Interviewer: The target is an L,D-TPase catalytic domain-containing protein from Bacillota.

Target sequence: MAYQIFISVGKKRMTVTRNGRTIRRYPIAVGKMLTPTPVGTYTIINKQPNPGGPFGVMWMGLSAPHYGIHGTNDPSSIGKNVSKGCIRMFNKDVLELSRMVPVGTRVYIGR

Starting minibinder sequence: MLKSFEEYFEEMKKTAKKQGVKLTPEGEKELRKIYEEAVKEHGKDAESVEHVLYGMFVQMLINKEKYEKYLKQ

Modelled complex:
Amino acid sequence: MAYQIFISVGKKRMTVTRNGRTIRRYPIAVGKMLTPTPVGTYTIINKQPNPGGPFGVMWMGLSAPHYGIHGTNDPSSIGKNVSKGCIRMFNKDVLELSRMVPVGTRVYIGR
Amino acid sequence: MLKSFEEYFEEMKKTAKKQGVKLTPEGEKELRKIYEEAVKEHGKDAESVEHVLYGMFVQMLINKEKYEKYLKQ
Repeated sequence: MAYQIFISVGKKRMTVTRNGRTIRRYPIAVGKMLTPTPVGTYTIINKQPNPGGPFGVMWMGLSAPHYGIHGTNDPSSIGKNVSKGCIRMFNKDVLELSRMVPVGTRVYIGR
Repeated sequence: MLKSFEEYFEEMKKTAKKQGVKLTPEGEKELRKIYEEAVKEHGKDAESVEHVLYGMFVQMLINKEKYEKYLKQ
């Protein structure tokens, strides 16, 4: 089972593939401060359920320092460039994603 | 709206307890320092302050051995 995650910063959308086939698409929030980790390839390196606060119900760290995919305590921000943080998802979506993809999953971030 | 450090710290203590760990007095002091520095840098921008504060807290939860001074099992 080979999962891959594709993130479009410009479209504020995440696409998940399994064996090359799209199986999910999610709306995301991105931050203005995502420019330090622009177009690139990363992996999920850890997961922390229920970290609380702005991270909502799930944190998944990426192979870039201090960068992650996480939930939110502000769902109205999804689909916007308003965060100074990482990739933000609805809590229901990040929970589904975390159950689906293992640590080590490749994450491609592009424009 | 920006919460006080005490309000955020109570939330973090509850999270730690649910995960079988306890924030130490050294952990409280360090998180307070981070909160105060974040407020100095970002003012009452709750999103920025929370991101910095909870960013450190989540690293403690992930890397318990590295942060054993601040977070005991």

Designer: All structures and binding outcomes here are predictions, with no experimental measurements behind them.

Interviewer: Is p.Val58Phe an upgrade on the starting binder?

Designer: No, it is predicted to be a large downgrade. Val58, in the binder's third helix, nestles against the target's Gln48, Pro51, Phe55 and Trp59. With phenylalanine there, no reliable bound arrangement emerges. The ring is probably too bulky for a space that suits a small branched side chain.

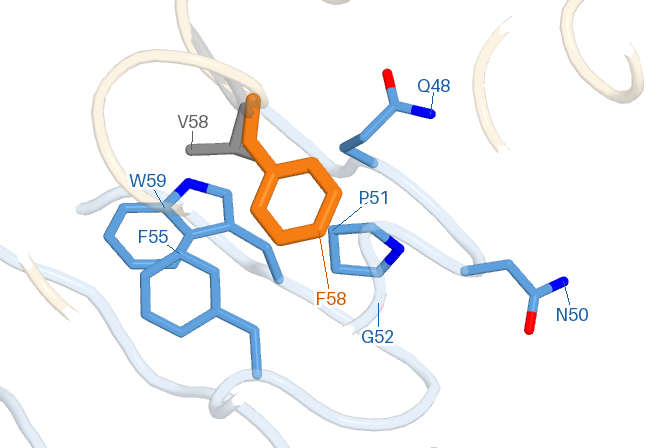
The p.Val58Phe variant laid onto the earlier pose, with the old side chain gray, the new one orange, and target residues including Gln48, Pro51, Phe55 and Trp59 blue. Throughout, dashed lines are the polar contacts of just the one model drawn; the text follows the consensus of the predictions, so the two can differ.

Interviewer: Tell me plainly whether p.Glu50Arg helps or harms binding.

Designer: It harms predicted binding. Glutamate and arginine at this third-helix position both lie against the target's Pro54, so the contacts don't explain the drop. The reversal of charge may be responsible.

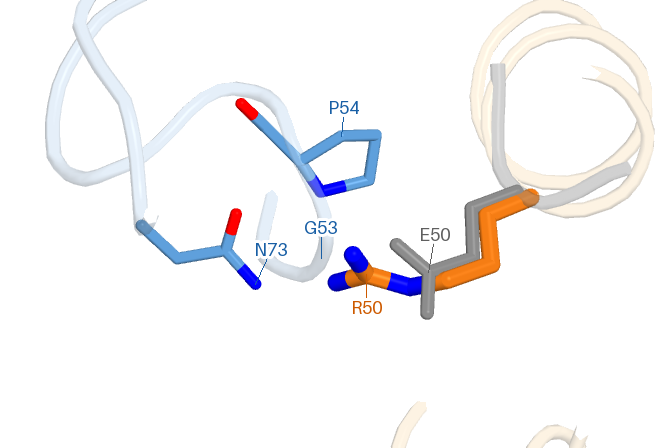
Binder edit p.Glu50Arg beside target Gly53, Pro54 and Asn73.

Interviewer: True or false: relative to the running best, p.Leu61Met would favor binding.

Designer: False; it is expected to disfavor binding. Leu61, in the binder's third helix, rests on target Gln48, which methionine only grazes. Binder Gln19 also loses its hydrogen bonds to the target backbone at Pro49 and Asn50. Branched leucine may steady this region better than flexible methionine.

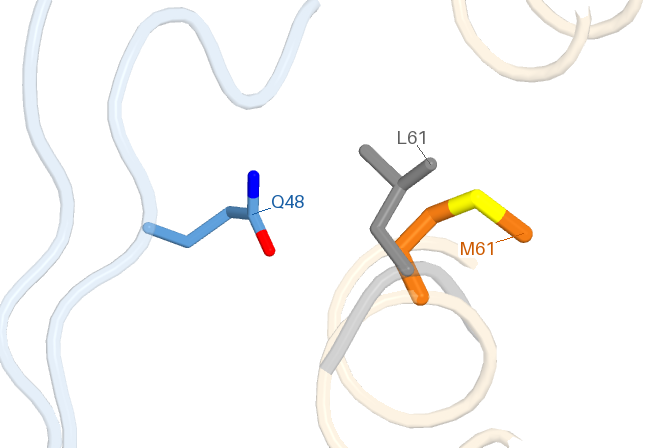
Binder edit p.Leu61Met beside target Gln48.

Interviewer: Should p.Thr15Met + p.Gln19Ile + p.His51Leu be avoided?

Designer: Yes, predicted binding drops sharply, and the binder cannot be placed with confidence. Beforehand, its first-helix Thr15 skims target Asn50 and Pro51, and its Gln19 hydrogen-bonds to target Gln48 and the backbone of Pro49 and Asn50. Its third-helix His51 meets target Phe55 and Gly85. Isoleucine cannot make glutamine's side-chain hydrogen bonds, and leucine lacks histidine's ring, but no single edit can be blamed.

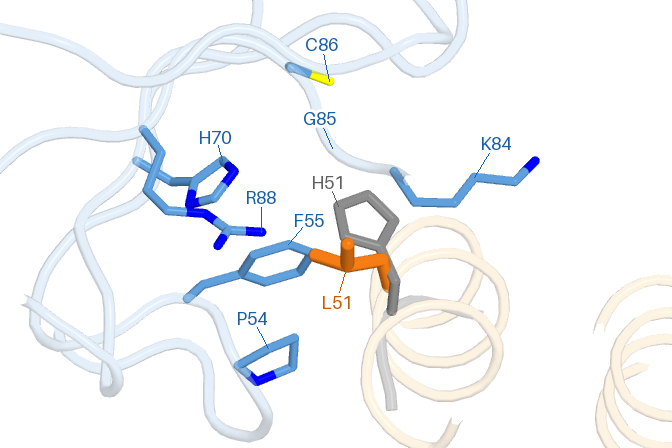
Binder edit p.His51Leu among target Phe55, His70, Lys84, Gly85 and Cys86.

Interviewer: Is p.Ile62Ser an upgrade?

Designer: No, a predicted downgrade. Ile62, in the binder's third helix, spans target Asn46 and Gln48, whereas serine reaches only Asn46. Binder Gln19 also loses its hydrogen bond to the backbone of target Asn50. Even these polar target residues seem to suit a larger nonpolar neighbor.

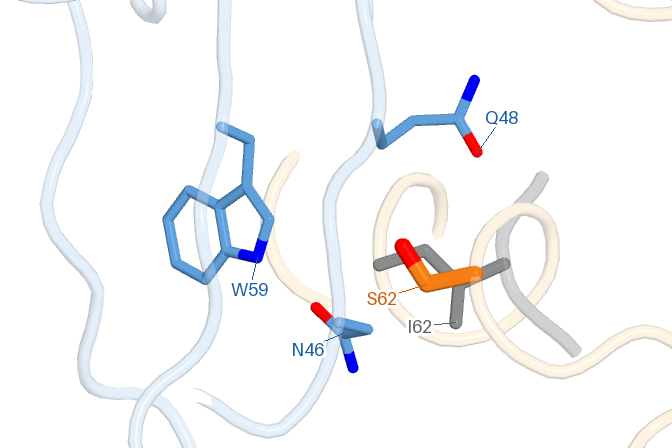
Binder edit p.Ile62Ser near target Asn46, Gln48 and Trp59.

Interviewer: Does p.Met56Lys help or harm?

Designer: It helps, by prediction, and this design becomes the running best. Neither residue at this third-helix position keeps up a contact with the target, so the contacts offer no explanation. Lysine might suit a solvent-exposed position or stabilize the binder itself.

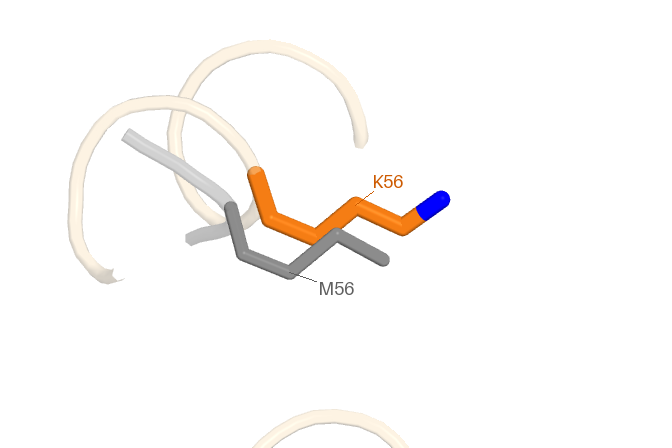
Binder edit p.Met56Lys, with no target residue close enough to be drawn.

Interviewer: True or false: on that new background, p.Glu50Lys would favor binding.

Designer: False; modelled binding weakens. Lysine keeps the glutamate's contact with target Pro54, just as arginine does. Two positive side chains now fare worse with that contact intact, which suggests that charge matters here.

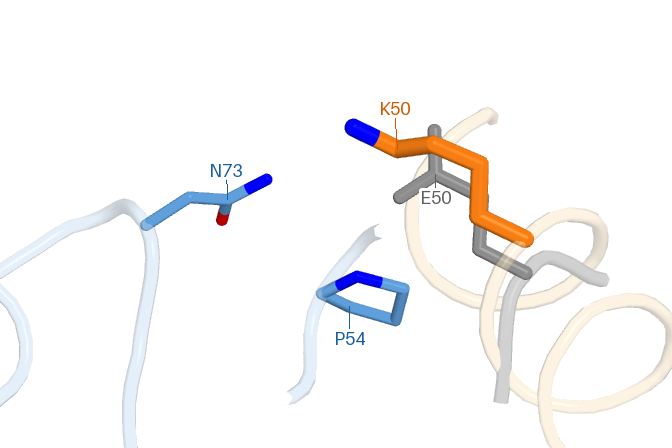
Binder edit p.Glu50Lys beside target Pro54 and Asn73.

Interviewer: Should p.His51Asp be avoided?

Designer: Yes, computed binding falls steeply. In the running best, binder His51 sits against target Pro54, Phe55 and Lys84. Aspartate retains only Lys84. Although its charge complements that lysine, a short carboxylate probably cannot replace a ring against the nonpolar proline and phenylalanine.

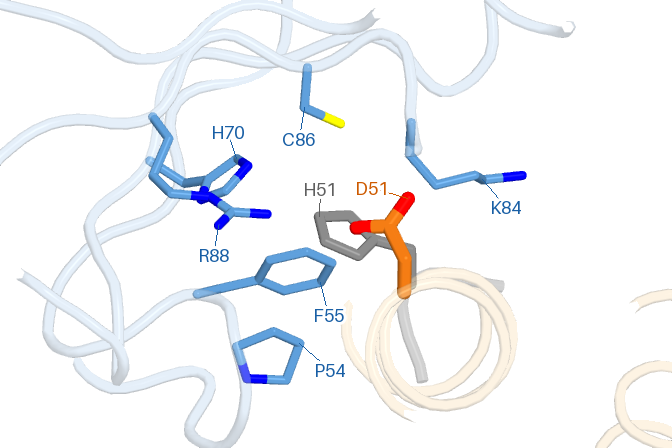
Binder edit p.His51Asp among target Pro54, Phe55, His70 and Lys84.

Interviewer: Is p.Tyr54Trp an upgrade?

Designer: Yes, a predicted upgrade, and it joins p.Met56Lys in the running best. Both rings, projecting from the third helix, cover the target loop of Gly52, Gly53, Pro54 and Phe55. Tryptophan adds a hydrogen bond to the backbone of target Pro51, and binder Thr15 now settles against that proline. Glycines leave the backbone accessible, which likely suits a broad, flat indole with an NH to donate.

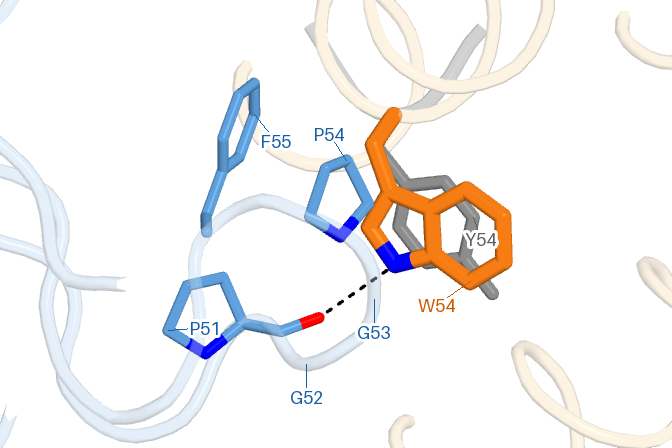
Binder edit p.Tyr54Trp beside the target loop from Pro51 to Phe55.

Interviewer: Tell me plainly whether p.Glu47Gln helps or harms.

Designer: Neither, really; the prediction is about the same, and the edit is not kept. Glu47, in the binder's third helix, forms a salt bridge with target Arg88 and a hydrogen bond with target Ser83. Glutamine only brushes those two and target Asp74, while binder His51 gains contact with target Gly85. The salt bridge appears dispensable, perhaps because pairing charges means giving up their favorable contact with water.

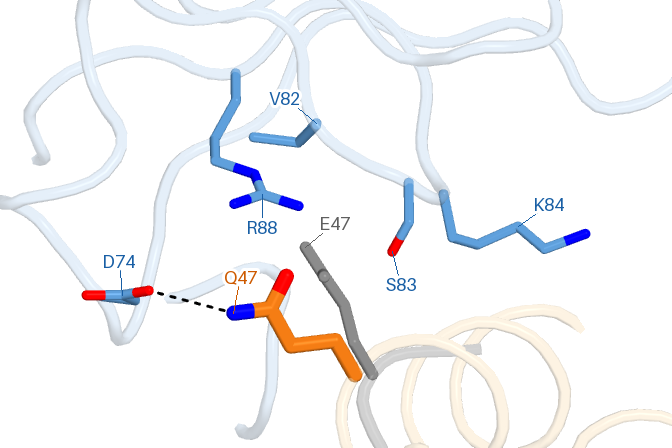
Binder edit p.Glu47Gln near target Asp74, Ser83, Lys84 and Arg88.

Interviewer: True or false: with Trp54 and Lys56 now in the binder, p.Glu50Arg would favor binding.

Designer: False; it is again predicted to disfavor binding. Arginine keeps the contact with target Pro54 and adds one with Gly53, yet the design does worse. One possible reason is longer-range repulsion from a target site that carries Lys84 and Arg88, though no contact shows it.

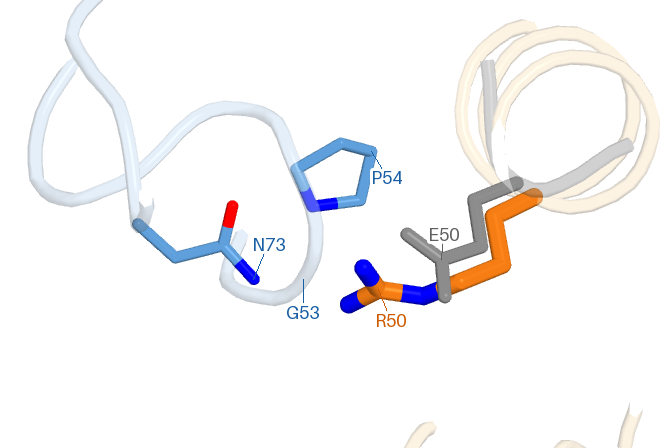
Binder edit p.Glu50Arg with target Gly53, Pro54 and Asn73.

Interviewer: Should p.Trp54Ala be avoided?

Designer: Yes, expected binding drops. Alanine still meets target Pro54 and Phe55, but gives up both glycines and the hydrogen bond to the Pro51 backbone. Binder Thr15 also loses its hold on that proline. This supports the idea that the large ring is useful for covering the whole loop.

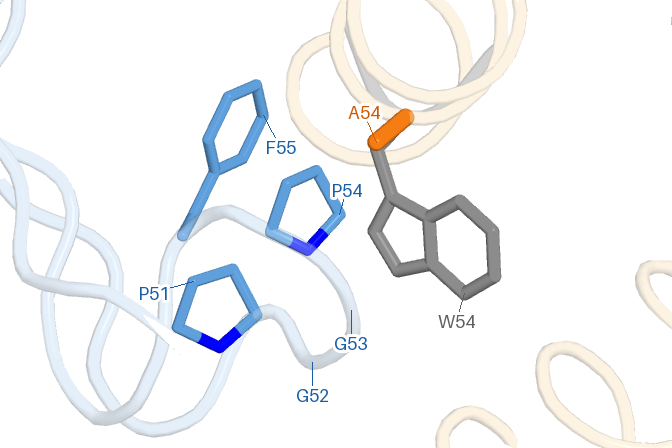
Binder edit p.Trp54Ala beside target Pro51, Gly52, Gly53, Pro54 and Phe55.

Interviewer: Is p.Phe57Leu + p.Leu61Glu + p.Ile62His an upgrade?

Designer: No, a large predicted downgrade. All three lie in the binder's third helix. Leu57 loses the phenylalanine's faint touch on target Pro51. Binder Glu61 trades packing against target Gln48 for a hydrogen bond, and binder His62 bonds to Gln48 too, while still lying against it and Asn46.

Elsewhere, binder Gln19 loses its own bond to Gln48, and target Pro51 loses both its bond from binder Trp54 and its packing with binder Thr15. The new polar groups may displace better interactions, but their effects can't be separated.

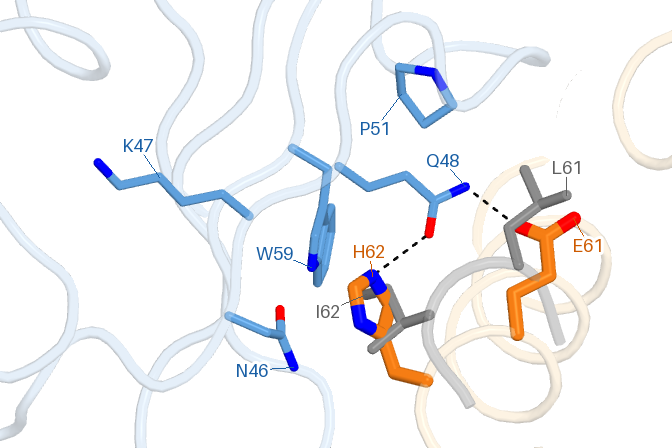
Binder edits p.Leu61Glu + p.Ile62His near target Asn46, Lys47, Gln48 and Trp59.

Interviewer: Does p.His51Lys help or harm?

Designer: It harms modelled binding. Lysine stays against target Lys84 and hydrogen-bonds to its backbone, and binder Asp45 gains a salt bridge to the same residue. However, histidine's contact with target Phe55 is gone. Aspartate loses it too, so a ring against Phe55 plausibly matters more than the added polar links.

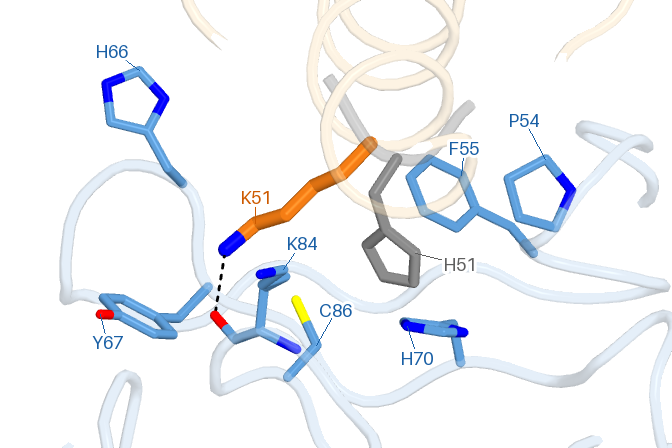
Binder edit p.His51Lys among target Pro54, Phe55, His70 and Lys84.

Interviewer: True or false: relative to the running best, p.Gly55Tyr would favor binding.

Designer: True, as predicted, and the edit is carried forward. Gly55, in the binder's third helix, hardly reaches target Phe55. Tyrosine extends to target Trp59 and His66 and hydrogen-bonds to the His66 backbone, apparently filling vacant space. Replacing glycine may also steady the helix. Binder Asp45 gains a hydrogen bond to target Ser83, and binder Glu47 gains one to its backbone, though Glu47 also comes near the like charge of target Asp74.

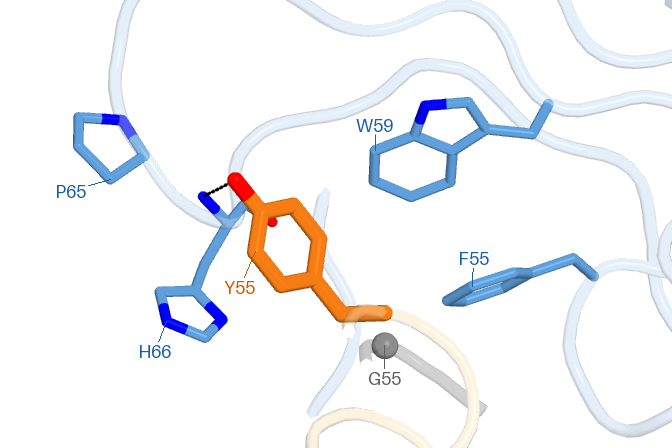
Binder edit p.Gly55Tyr near target Phe55, Trp59, Pro65 and His66.

Interviewer: Should p.Met12Ile + p.Thr15Ile + p.Val21Leu be avoided?

Designer: No, the set boosts predicted binding, and all three enter the running best. In the binder's first helix, Ile15 keeps threonine's contact with target Pro51 and adds Gly52. Binder positions 12, in the same helix, and 21, in a loop, have no lasting target contact before or after.

Binder Gln19 loses its bond to the backbone of target Pro49, and binder Val58 comes away from target Gln48. Better nonpolar packing, on the target or within the binder, may outweigh those losses, but no edit can take the credit alone.

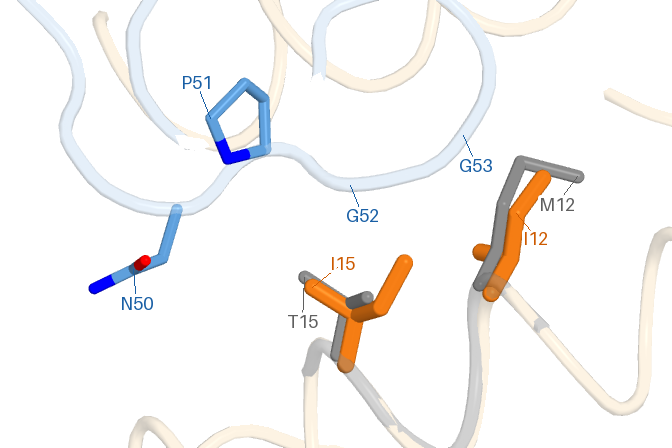
Binder edits p.Met12Ile + p.Thr15Ile with target Asn50, Pro51, Gly52 and Gly53.

Interviewer: Is p.Asp45Tyr + p.Trp54Phe + p.Phe57Ile an upgrade?

Designer: No, a large downgrade in the prediction. In a binder loop, Tyr45 loses aspartate's light touch on target Ser83. Binder Phe54 still covers target Gly52 through Phe55, but cannot make tryptophan's hydrogen bonds, which by now reach the backbone of both Pro51 and Gly52. Binder Ile57, like the phenylalanine, only skims target Pro51.

Binder Tyr55 gains contact with target Phe55, while binder Val58 loses target Pro51. The missing hydrogen bonds are a plausible cause, although the other two edits may contribute.

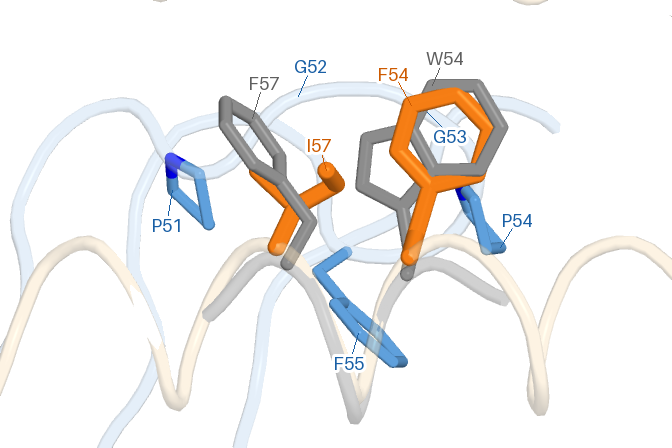
Binder edits p.Trp54Phe + p.Phe57Ile beside the target loop from Pro51 to Phe55.

Interviewer: Tell me plainly whether p.Val58Thr helps or harms.

Designer: Neither, really; computed binding is about the same, so valine stays. Threonine keeps the contacts with target Pro51, Phe55 and Trp59 and adds Gln48. It has nearly valine's shape, so, given the phenylalanine result, size seems to matter more here than strict hydrophobicity.

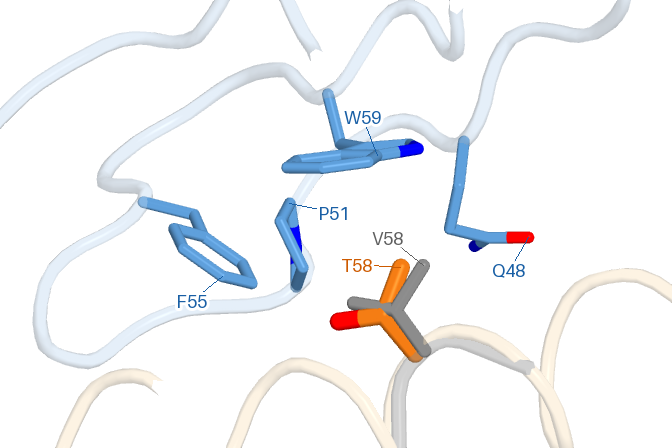
Binder edit p.Val58Thr among target Gln48, Pro51, Phe55 and Trp59.

Interviewer: Which design is the best overall?

Designer: The one carrying p.Met12Ile + p.Thr15Ile + p.Val21Leu + p.Tyr54Trp + p.Gly55Tyr + p.Met56Lys. It is predicted to bind far better than the start, and its interface is modelled with confidence.

Final sequence: MLKSFEEYFEEIKKIAKKQGLKLTPEGEKELRKIYEEAVKEHGKDAESVEHVLWYKFVQMLINKEKYEKYLKQ

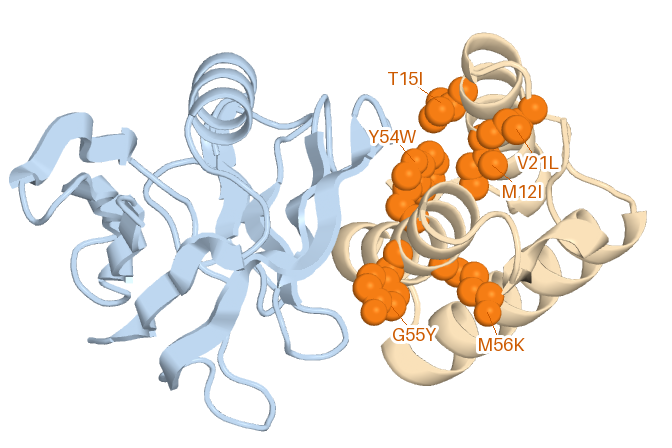
The whole final complex, with the target pale blue, the binder pale orange, and side chains that differ from the start as orange spheres.

Interviewer: What does this target want from a binder?

Designer: The predictions favor a helix that lays rings on and around the target loop from Pro51 to Phe55. On the binder, that means histidine at 51 against target Phe55 and Lys84, tryptophan at 54 to cover the loop and bond to its backbone, and tyrosine at 55 to reach target Trp59 and His66. Position 58 suits a small branched residue, valine or threonine.

Around target Gln48, they favor binder Leu61 and Ile62 for packing, with Gln19 supplying hydrogen bonds. Binder Ile15 meets the loop and is favored as a set with Ile12 and Leu21, while Lys56 is favored without any steady target contact. Binder position 47 accepts glutamate or glutamine.

The predictions argue against a positive charge at binder position 50, aspartate or lysine at 51, alanine at 54, a bulky ring at 58, methionine at 61 and serine at 62. They also caution against gaining polar contacts at the expense of the fit against the target's loop.